# Mutating a minibinder against a bacterial cupin type-2 domain-containing protein

Target sequence: MHYQHLAMFGAVALMAASALAQSSGLTRTLVGRADVSVPGREAVVARVEVAPGAYAGRHTHPGDEISYVMEGEAQLLIDGQSPRTVKAGESFVVPAGVVHDAHNSGSTATRVLGVYVVEKGKPLASPAP

Starting binder: MLTLEQVFDEEFFIKLLKELFEEGKLPPIMMQDYLENMIYLKKDGTEEEKEEFLKIINAVANR

The two are predicted to dock like this:
Amino acid sequence: MHYQHLAMFGAVALMAASALAQSSGLTRTLVGRADVSVPGREAVVARVEVAPGAYAGRHTHPGDEISYVMEGEAQLLIDGQSPRTVKAGESFVVPAGVVHDAHNSGSTATRVLGVYVVEKGKPLASPAP
Amino acid sequence: MLTLEQVFDEEFFIKLLKELFEEGKLPPIMMQDYLENMIYLKKDGTEEEKEEFLKIINAVANR
Repeated sequence: MHYQHLAMFGAVALMAASALAQSSGLTRTLVGRADVSVPGREAVVARVEVAPGAYAGRHTHPGDEISYVMEGEAQLLIDGQSPRTVKAGESFVVPAGVVHDAHNSGSTATRVLGVYVVEKGKPLASPAP
Repeated sequence: MLTLEQVFDEEFFIKLLKELFEEGKLPPIMMQDYLENMIYLKKDGTEEEKEEFLKIINAVANR
């Protein structure tokens, strides 16, 4: 039980997180993952949706985020910078380790294509205070 | 206040995340991140990193 619990719990925990995200109506959908030419790093590509009025949540990544707004708009909240509105057709970069958030103050869903060039073996995003 | 033993107990933590989500205390997009971070830190985290994660979880729970 204990040893199988740890191994199965890793897989079960990921399934549970996916189910929780799906039941909320908001998801981060993995659309690609590939090695890059920088040793020890990988590119993770995700489609991110932020519901009207919602915040993505304060977080960091273990590598740079290079993102493109596909639909809608958001207030990009990067620590150390003034708030910035990003709209469909625009891109933005969040440097490795910098705490940031996004707020959708609009009336429709905001959809972002997130590209993360991150350290392998670490969580893609980490919550921040 | 939550303890390290509670937060790094996977069954307890999954239940906690469900409760916090139902209470409106978690952004939906971050639920997977909380769980992935707990799993990572349990296996590979330093004591300092685990304590910092515990502080974040207690702050969220006490909103």

All structures here are computer models, and every binding outcome is predicted from them rather than measured.

## Design 1

How does the binder loop mutation pair Pro28Gly/Ile29Phe compare with the reference, the best design so far (here, the starting binder)?

Result: It underperforms in silico. Phe29 keeps target Ala56 and adds Leu26, Arg28 and Val48. However, Gly28 only grazes target Ala21 and Ser24, where proline rested against Ser24 and Leu26. Losing that rigid ring may outweigh the aromatic gain.

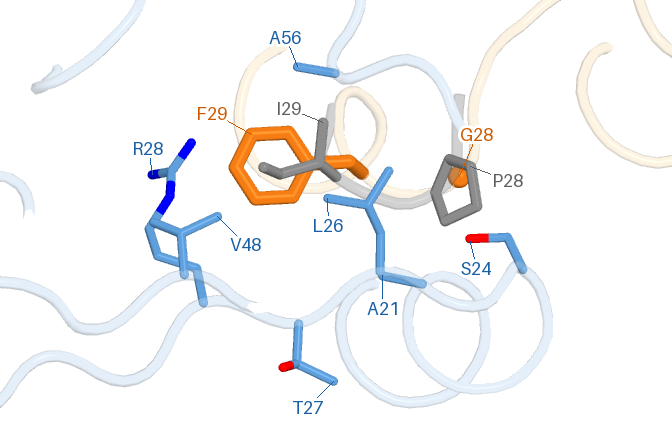
Pro28Gly/Ile29Phe near target Ser24, Leu26, Arg28 and Ala56, with old side chains gray, new ones orange and target residues blue. Dashes in these pictures mark polar contacts in a single prediction; the text counts only contacts that most of the models share.

## Design 2

What does Glu11Lys/Leu35Gln do to the binder's second and third helices?

Result: It is predicted to be severely damaging, and no reliable pose emerges. Glu11 has no steady target contact, but Leu35 lies against target Ala13 and Ala17, a nonpolar surface that probably suits glutamine poorly.

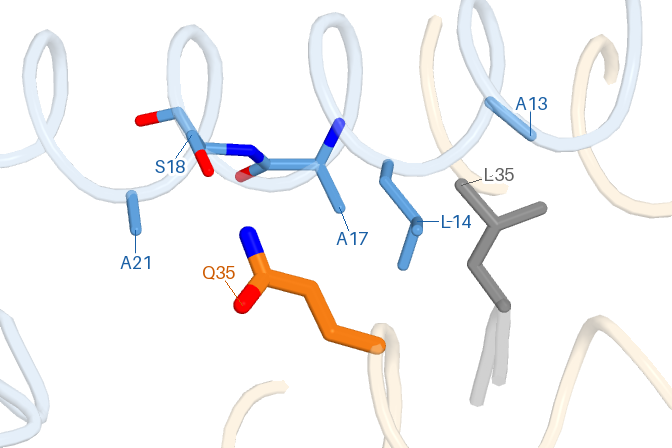
Leu35Gln, overlaid on the earlier pose, near target Ala13 and Ala17.

## Design 3

How does Glu10Asp/Ile29Phe/Ile56Val fare?

Result: The prediction is neutral, so the reference stays. Phe29 again reaches target Leu26 and Arg28. The shorter Asp10 loses target Phe9, while Val56 trades target Pro127 for Ala128. Gains and losses may cancel.

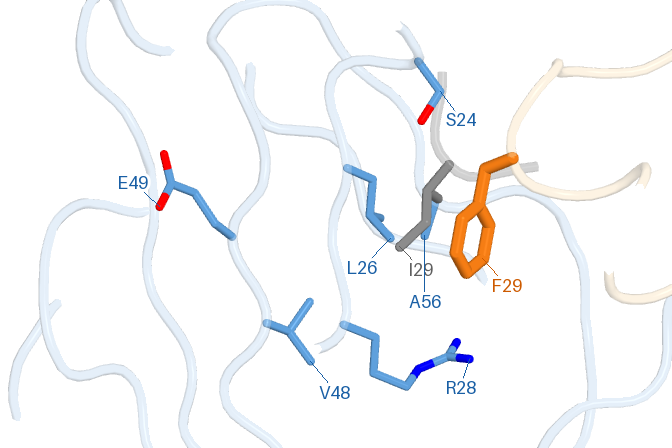
Ile29Phe near target Leu26, Arg28 and Ala56.

## Design 4

What follows from Pro28Arg/Met31Arg/Asn37Leu?

Result: It falls far behind in the prediction, with its placement uncertain. Arginine brings charge where Pro28 and Met31 meet target Leu26 and Leu20, respectively. Leucine cannot reproduce the hydrogen bonds from Asn37 to target Ser126 and the Ala125 backbone. Any of these could contribute.

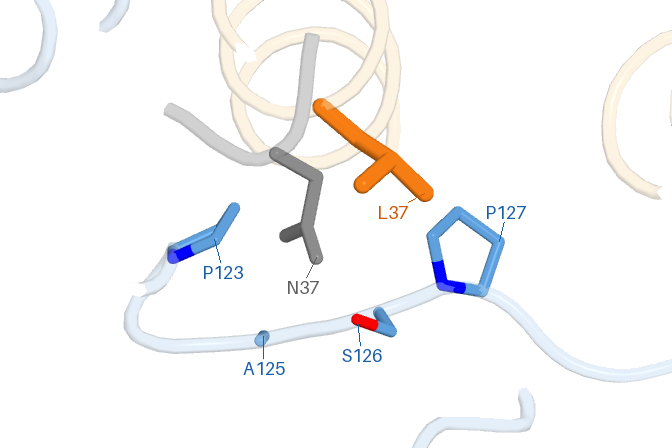
Asn37Leu near target Pro123, Ala125, Ser126 and Pro127.

## Design 5

Where does Asn37Ile/Lys42Ser/Ile56Tyr land?

Result: It is predicted to be deleterious, and the model cannot place it confidently. Isoleucine also lacks Asn37's hydrogen-bonding amide, and tyrosine may crowd the spot Ile56 occupies against target Pro127 and Pro129. Lys42 has no steady contact to lose.

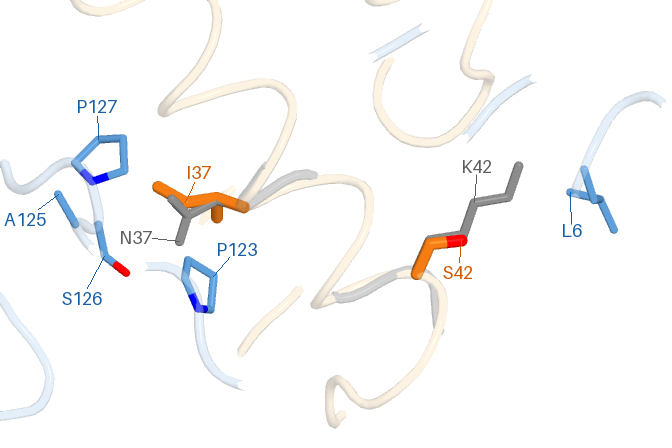
Asn37Ile/Lys42Ser, overlaid on the earlier pose, with target Leu6, Pro123, Ala125 and Ser126.

## Design 6

What happens with Lys18Gly/Pro27Gln?

Result: It underperforms badly in silico, without a dependable pose. In the reference, Lys18 touches target Leu20 and Pro27 touches target Gly57. Glycine may destabilize the binder's second helix while glutamine loosens its loop.

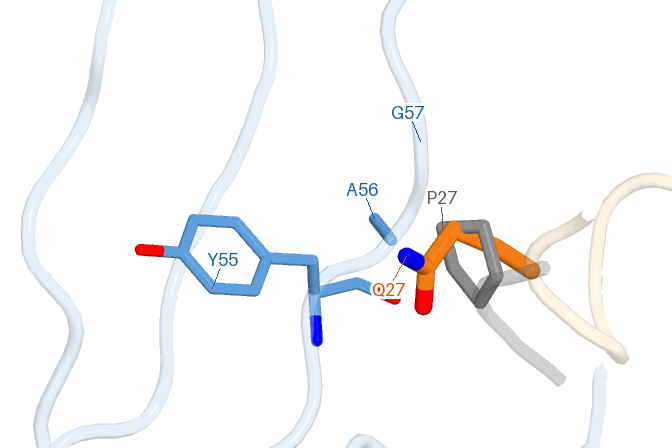
Pro27Gln near target Tyr55, Ala56 and Gly57.

## Design 7

How does the binder's third helix take Met30Glu/Asn37Arg?

Result: The pair is predicted to be highly deleterious, and the pose is unresolved. Met30 nestles among target Ala56, Gly57, His59 and Pro127, where burying a carboxylate could be costly. Arginine is probably too long to reproduce Asn37's hydrogen bonds.

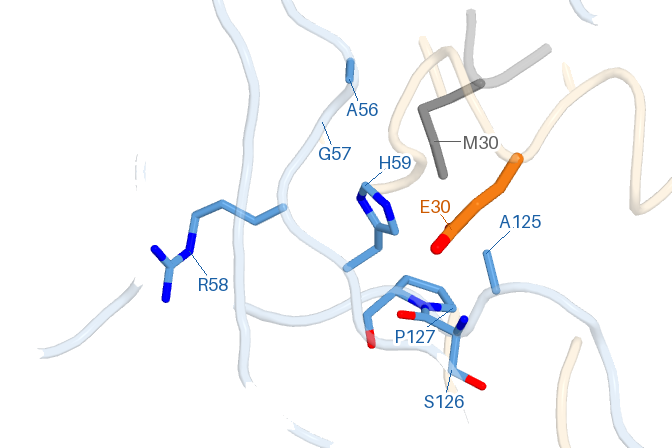
Met30Glu near target Ala56, Gly57, His59 and Pro127.

## Design 8

What is the effect of Lys18Arg/Pro28Asp?

Result: It comes out behind in the prediction. Arg18 loses target Leu20, and Asp28 leaves target Leu26 and only brushes Ser24. Binder Glu10, Ile14 and Pro27 also lose contacts, suggesting that this side of the interface loosens.

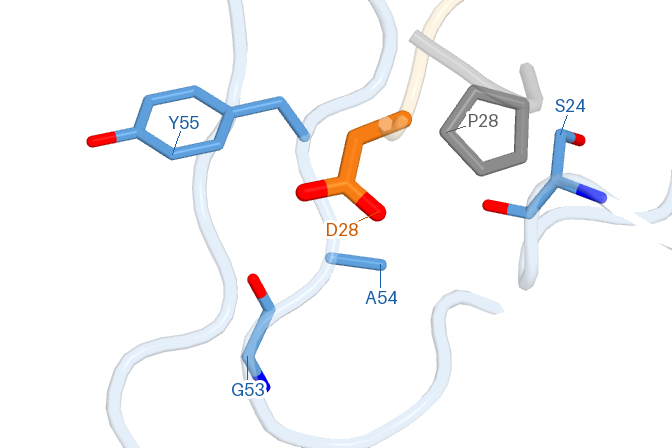
Pro28Asp near target Ser24 and Tyr55, with the old binder overlaid on the new pose.

## Design 9

What about Ile29Phe/Val60Arg?

Result: It outperforms in silico and becomes the reference, carrying both mutations forward. Phe29 adds target Leu26 and Arg28 to Ala56, plausibly because a broad ring spans both leucine and the arginine stem. Neither residue at binder position 60 makes steady contact. Earlier Phe29 designs show no predicted gain, so the ring alone cannot take the credit.

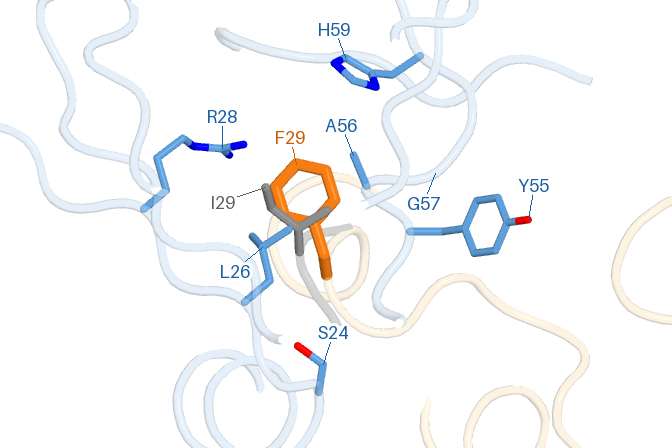
Ile29Phe near target Leu26, Arg28 and Ala56.

## Design 10

How does Lys18Met/Met30Leu compare?

Result: It is predicted to be tolerated, with no gain, and is not kept. Met18 picks up target Leu20, which Lys18 no longer touches. Leu30 holds target Gly57 and His59 but loses Pro127, which binder Phe53 now meets. Leucine seems a workable nonpolar substitute.

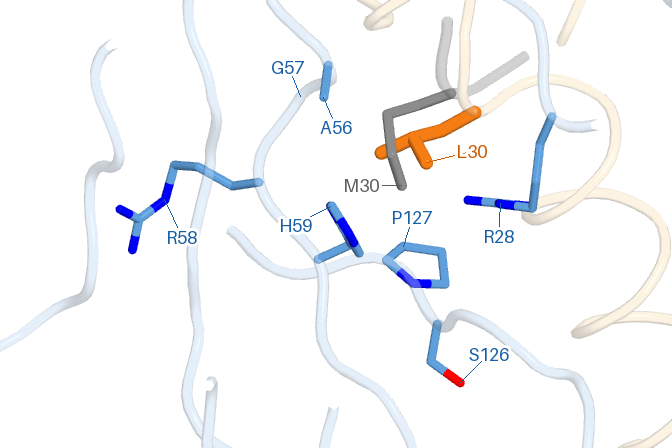
Met30Leu near target Gly57, His59 and Pro127.

## Design 11

What comes of changing two aromatic residues with Phe21Leu/Tyr34Phe?

Result: The pair is predicted to be damaging. Leu21 loses phenylalanine's contact with target Leu20, perhaps through shorter reach. Phe34 still lies against target Pro127, though a cost from its missing hydroxyl cannot be excluded.

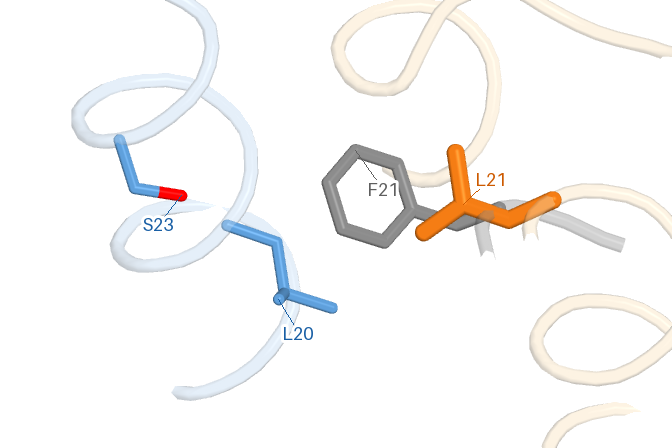
Phe21Leu near target Leu20 and Ser23.

## Design 12

How does Met30Ser/Ile56Phe perform?

Result: It comes out far behind in the prediction, with no trustworthy pose. Serine is probably too small to replace Met30 against target Gly57, His59 and Pro127. Phenylalanine may be too bulky for Ile56's place along target Pro127, Ala128 and Pro129.

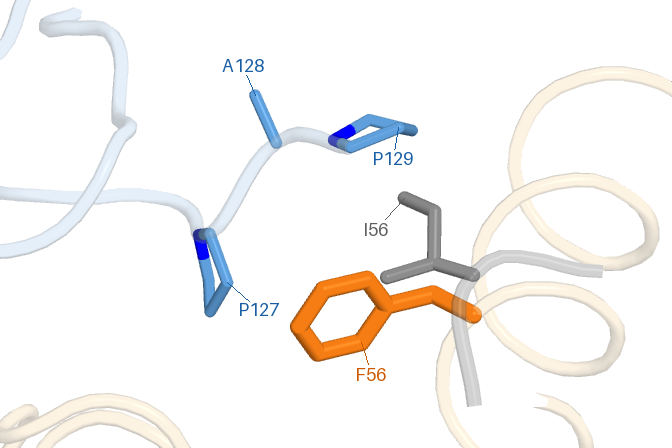
Ile56Phe near target Pro127, Ala128 and Pro129.

## Design 13

What do the small polar side chains of Lys18Ser/Asn37Ser/Tyr40Asn bring?

Result: The design underperforms in silico, and its pose shifts. Ser37 hydrogen-bonds to the target's Lys122 backbone but gives up the bonds to Ala125 and Ser126. Asn40 loses tyrosine's packing against target Lys122 and Pro123, while binder position 18 stays out of contact. The shorter side chains seem to hold the target's tail less well.

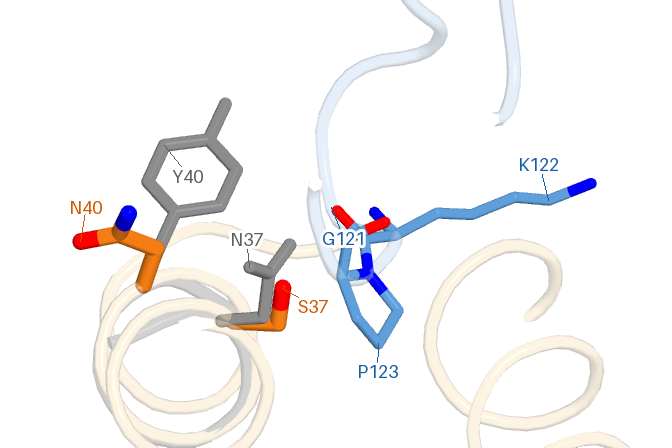
Asn37Ser/Tyr40Asn near target Lys122 and Pro123, with the old binder overlaid on the new pose.

## Design 14

What does Phe21His/Asn58Gln change?

Result: It is predicted to be beneficial, and both mutations enter the reference. His21 exchanges packing against target Leu20 for a hydrogen bond to Ser23, which may suit a ring with polar nitrogens. Binder position 58 has no steady contact before or after, although an indirect contribution remains possible.

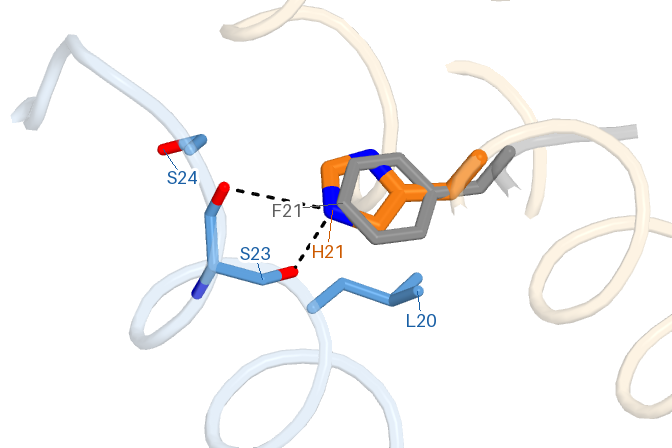
Phe21His near target Leu20, Ser23 and Ser24.

## Design 15

How does Pro27Asp/Pro28Gly/Ile56Ser fare?

Result: It is predicted to be strongly advantageous, and all three mutations are carried forward. The pose shifts: Asp27 leaves proline's spot at target Gly57 for Tyr55, and the backbones of Gly28 and Phe29 hydrogen-bond to those of target Tyr55 and Ala56. Removing both prolines may free the loop to pair this way, which Gly28 beside Pro27 does not do in design 1.

The gain comes despite Asp27 approaching the like-charged target Asp101, His21 losing target Ser23, and Ser56 merely skimming the prolines that isoleucine packed against.

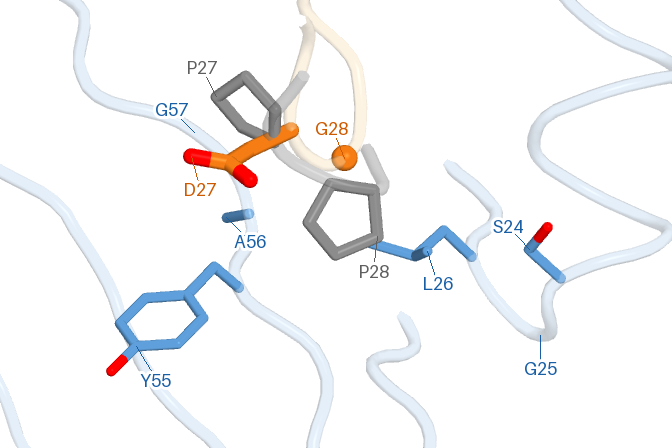
Pro27Asp/Pro28Gly near target Ser24, Tyr55, Ala56 and Gly57.

## Design 16

What is the outcome of Phe29Met/Glu36Gln?

Result: It underperforms by a wide margin in silico. Phe29 covers target Leu26, Thr27, Arg28, Val48 and Ala56, whereas Met29 keeps only Leu26 and loses the backbone bond. Gln36 retains little of glutamate's contact with target Pro123. A flexible chain seems a poor replacement for the ring.

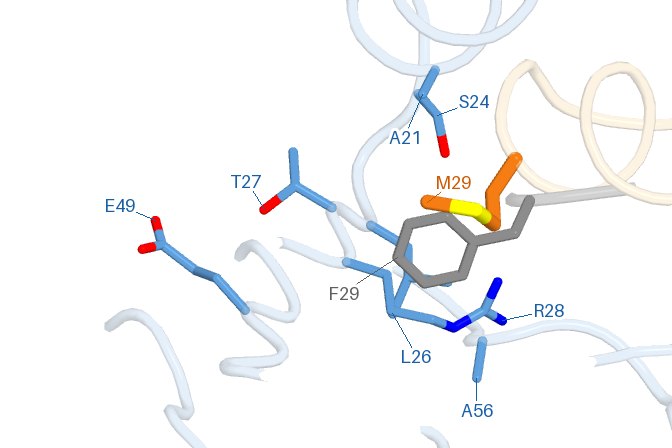
Phe29Met near target Leu26, Thr27, Arg28 and Ala56.

## Design 17

And what about Phe29Met/Tyr34Val?

Result: This pair is predicted to be very damaging. In a shifted pose, Met29 keeps the backbone bond to target Ala56 but leaves the Leu26 patch for His59 and Pro127. Val34 hardly reaches target Pro127, where tyrosine packed. Both Met29 designs suggest that the ring matters, though neither isolates it.

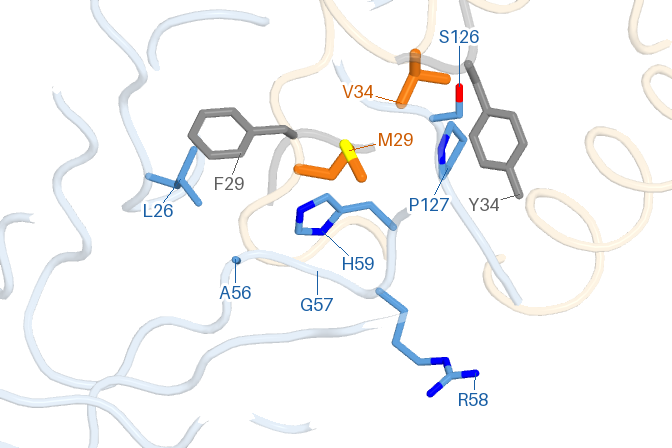
Phe29Met/Tyr34Val near target Leu26, Ala56, His59 and Pro127.

## What the target wants

Design 15 is the best overall, far ahead of the starting binder in the prediction and with a confidently modelled interface.

Its sequence: MLTLEQVFDEEFFIKLLKELHEEGKLDGFMMQDYLENMIYLKKDGTEEEKEEFLKSIQARANR

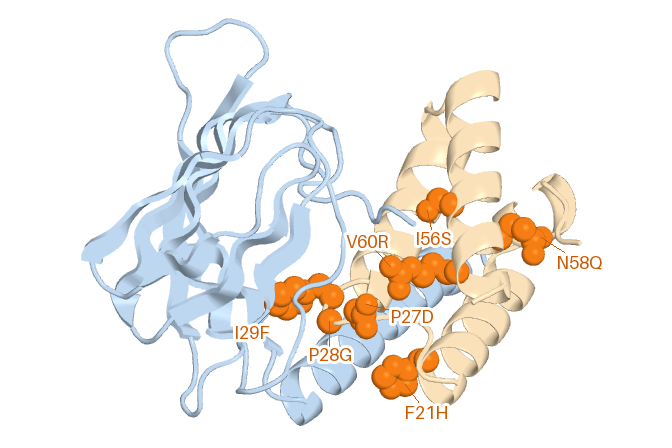
The final complex, with the target pale blue, the binder pale orange and side chains that differ from the start as orange spheres.

The predictions favor a binder loop without prolines at 27 and 28, its backbone paired with target Tyr55 and Ala56, and Phe29 spread over target Leu26, Arg28 and Val48. Along the third helix they favor a sizeable nonpolar residue at 30, and Met31 and Leu35 against the target's leucine- and alanine-rich helix. Asp33 keeps a salt bridge to target Arg28 but is never varied.

The target's proline-rich tail appears to want aromatic rings at binder positions 34 and 40, plus Asn37 for hydrogen bonds to Ala125 and Ser126. Every design replacing that asparagine falls behind.

The predictions argue against charge at binder positions 30 and 31, polarity at 35, methionine at 29 and bulky aromatics at 56. Because mutations always arrive in groups, each preference remains an inference.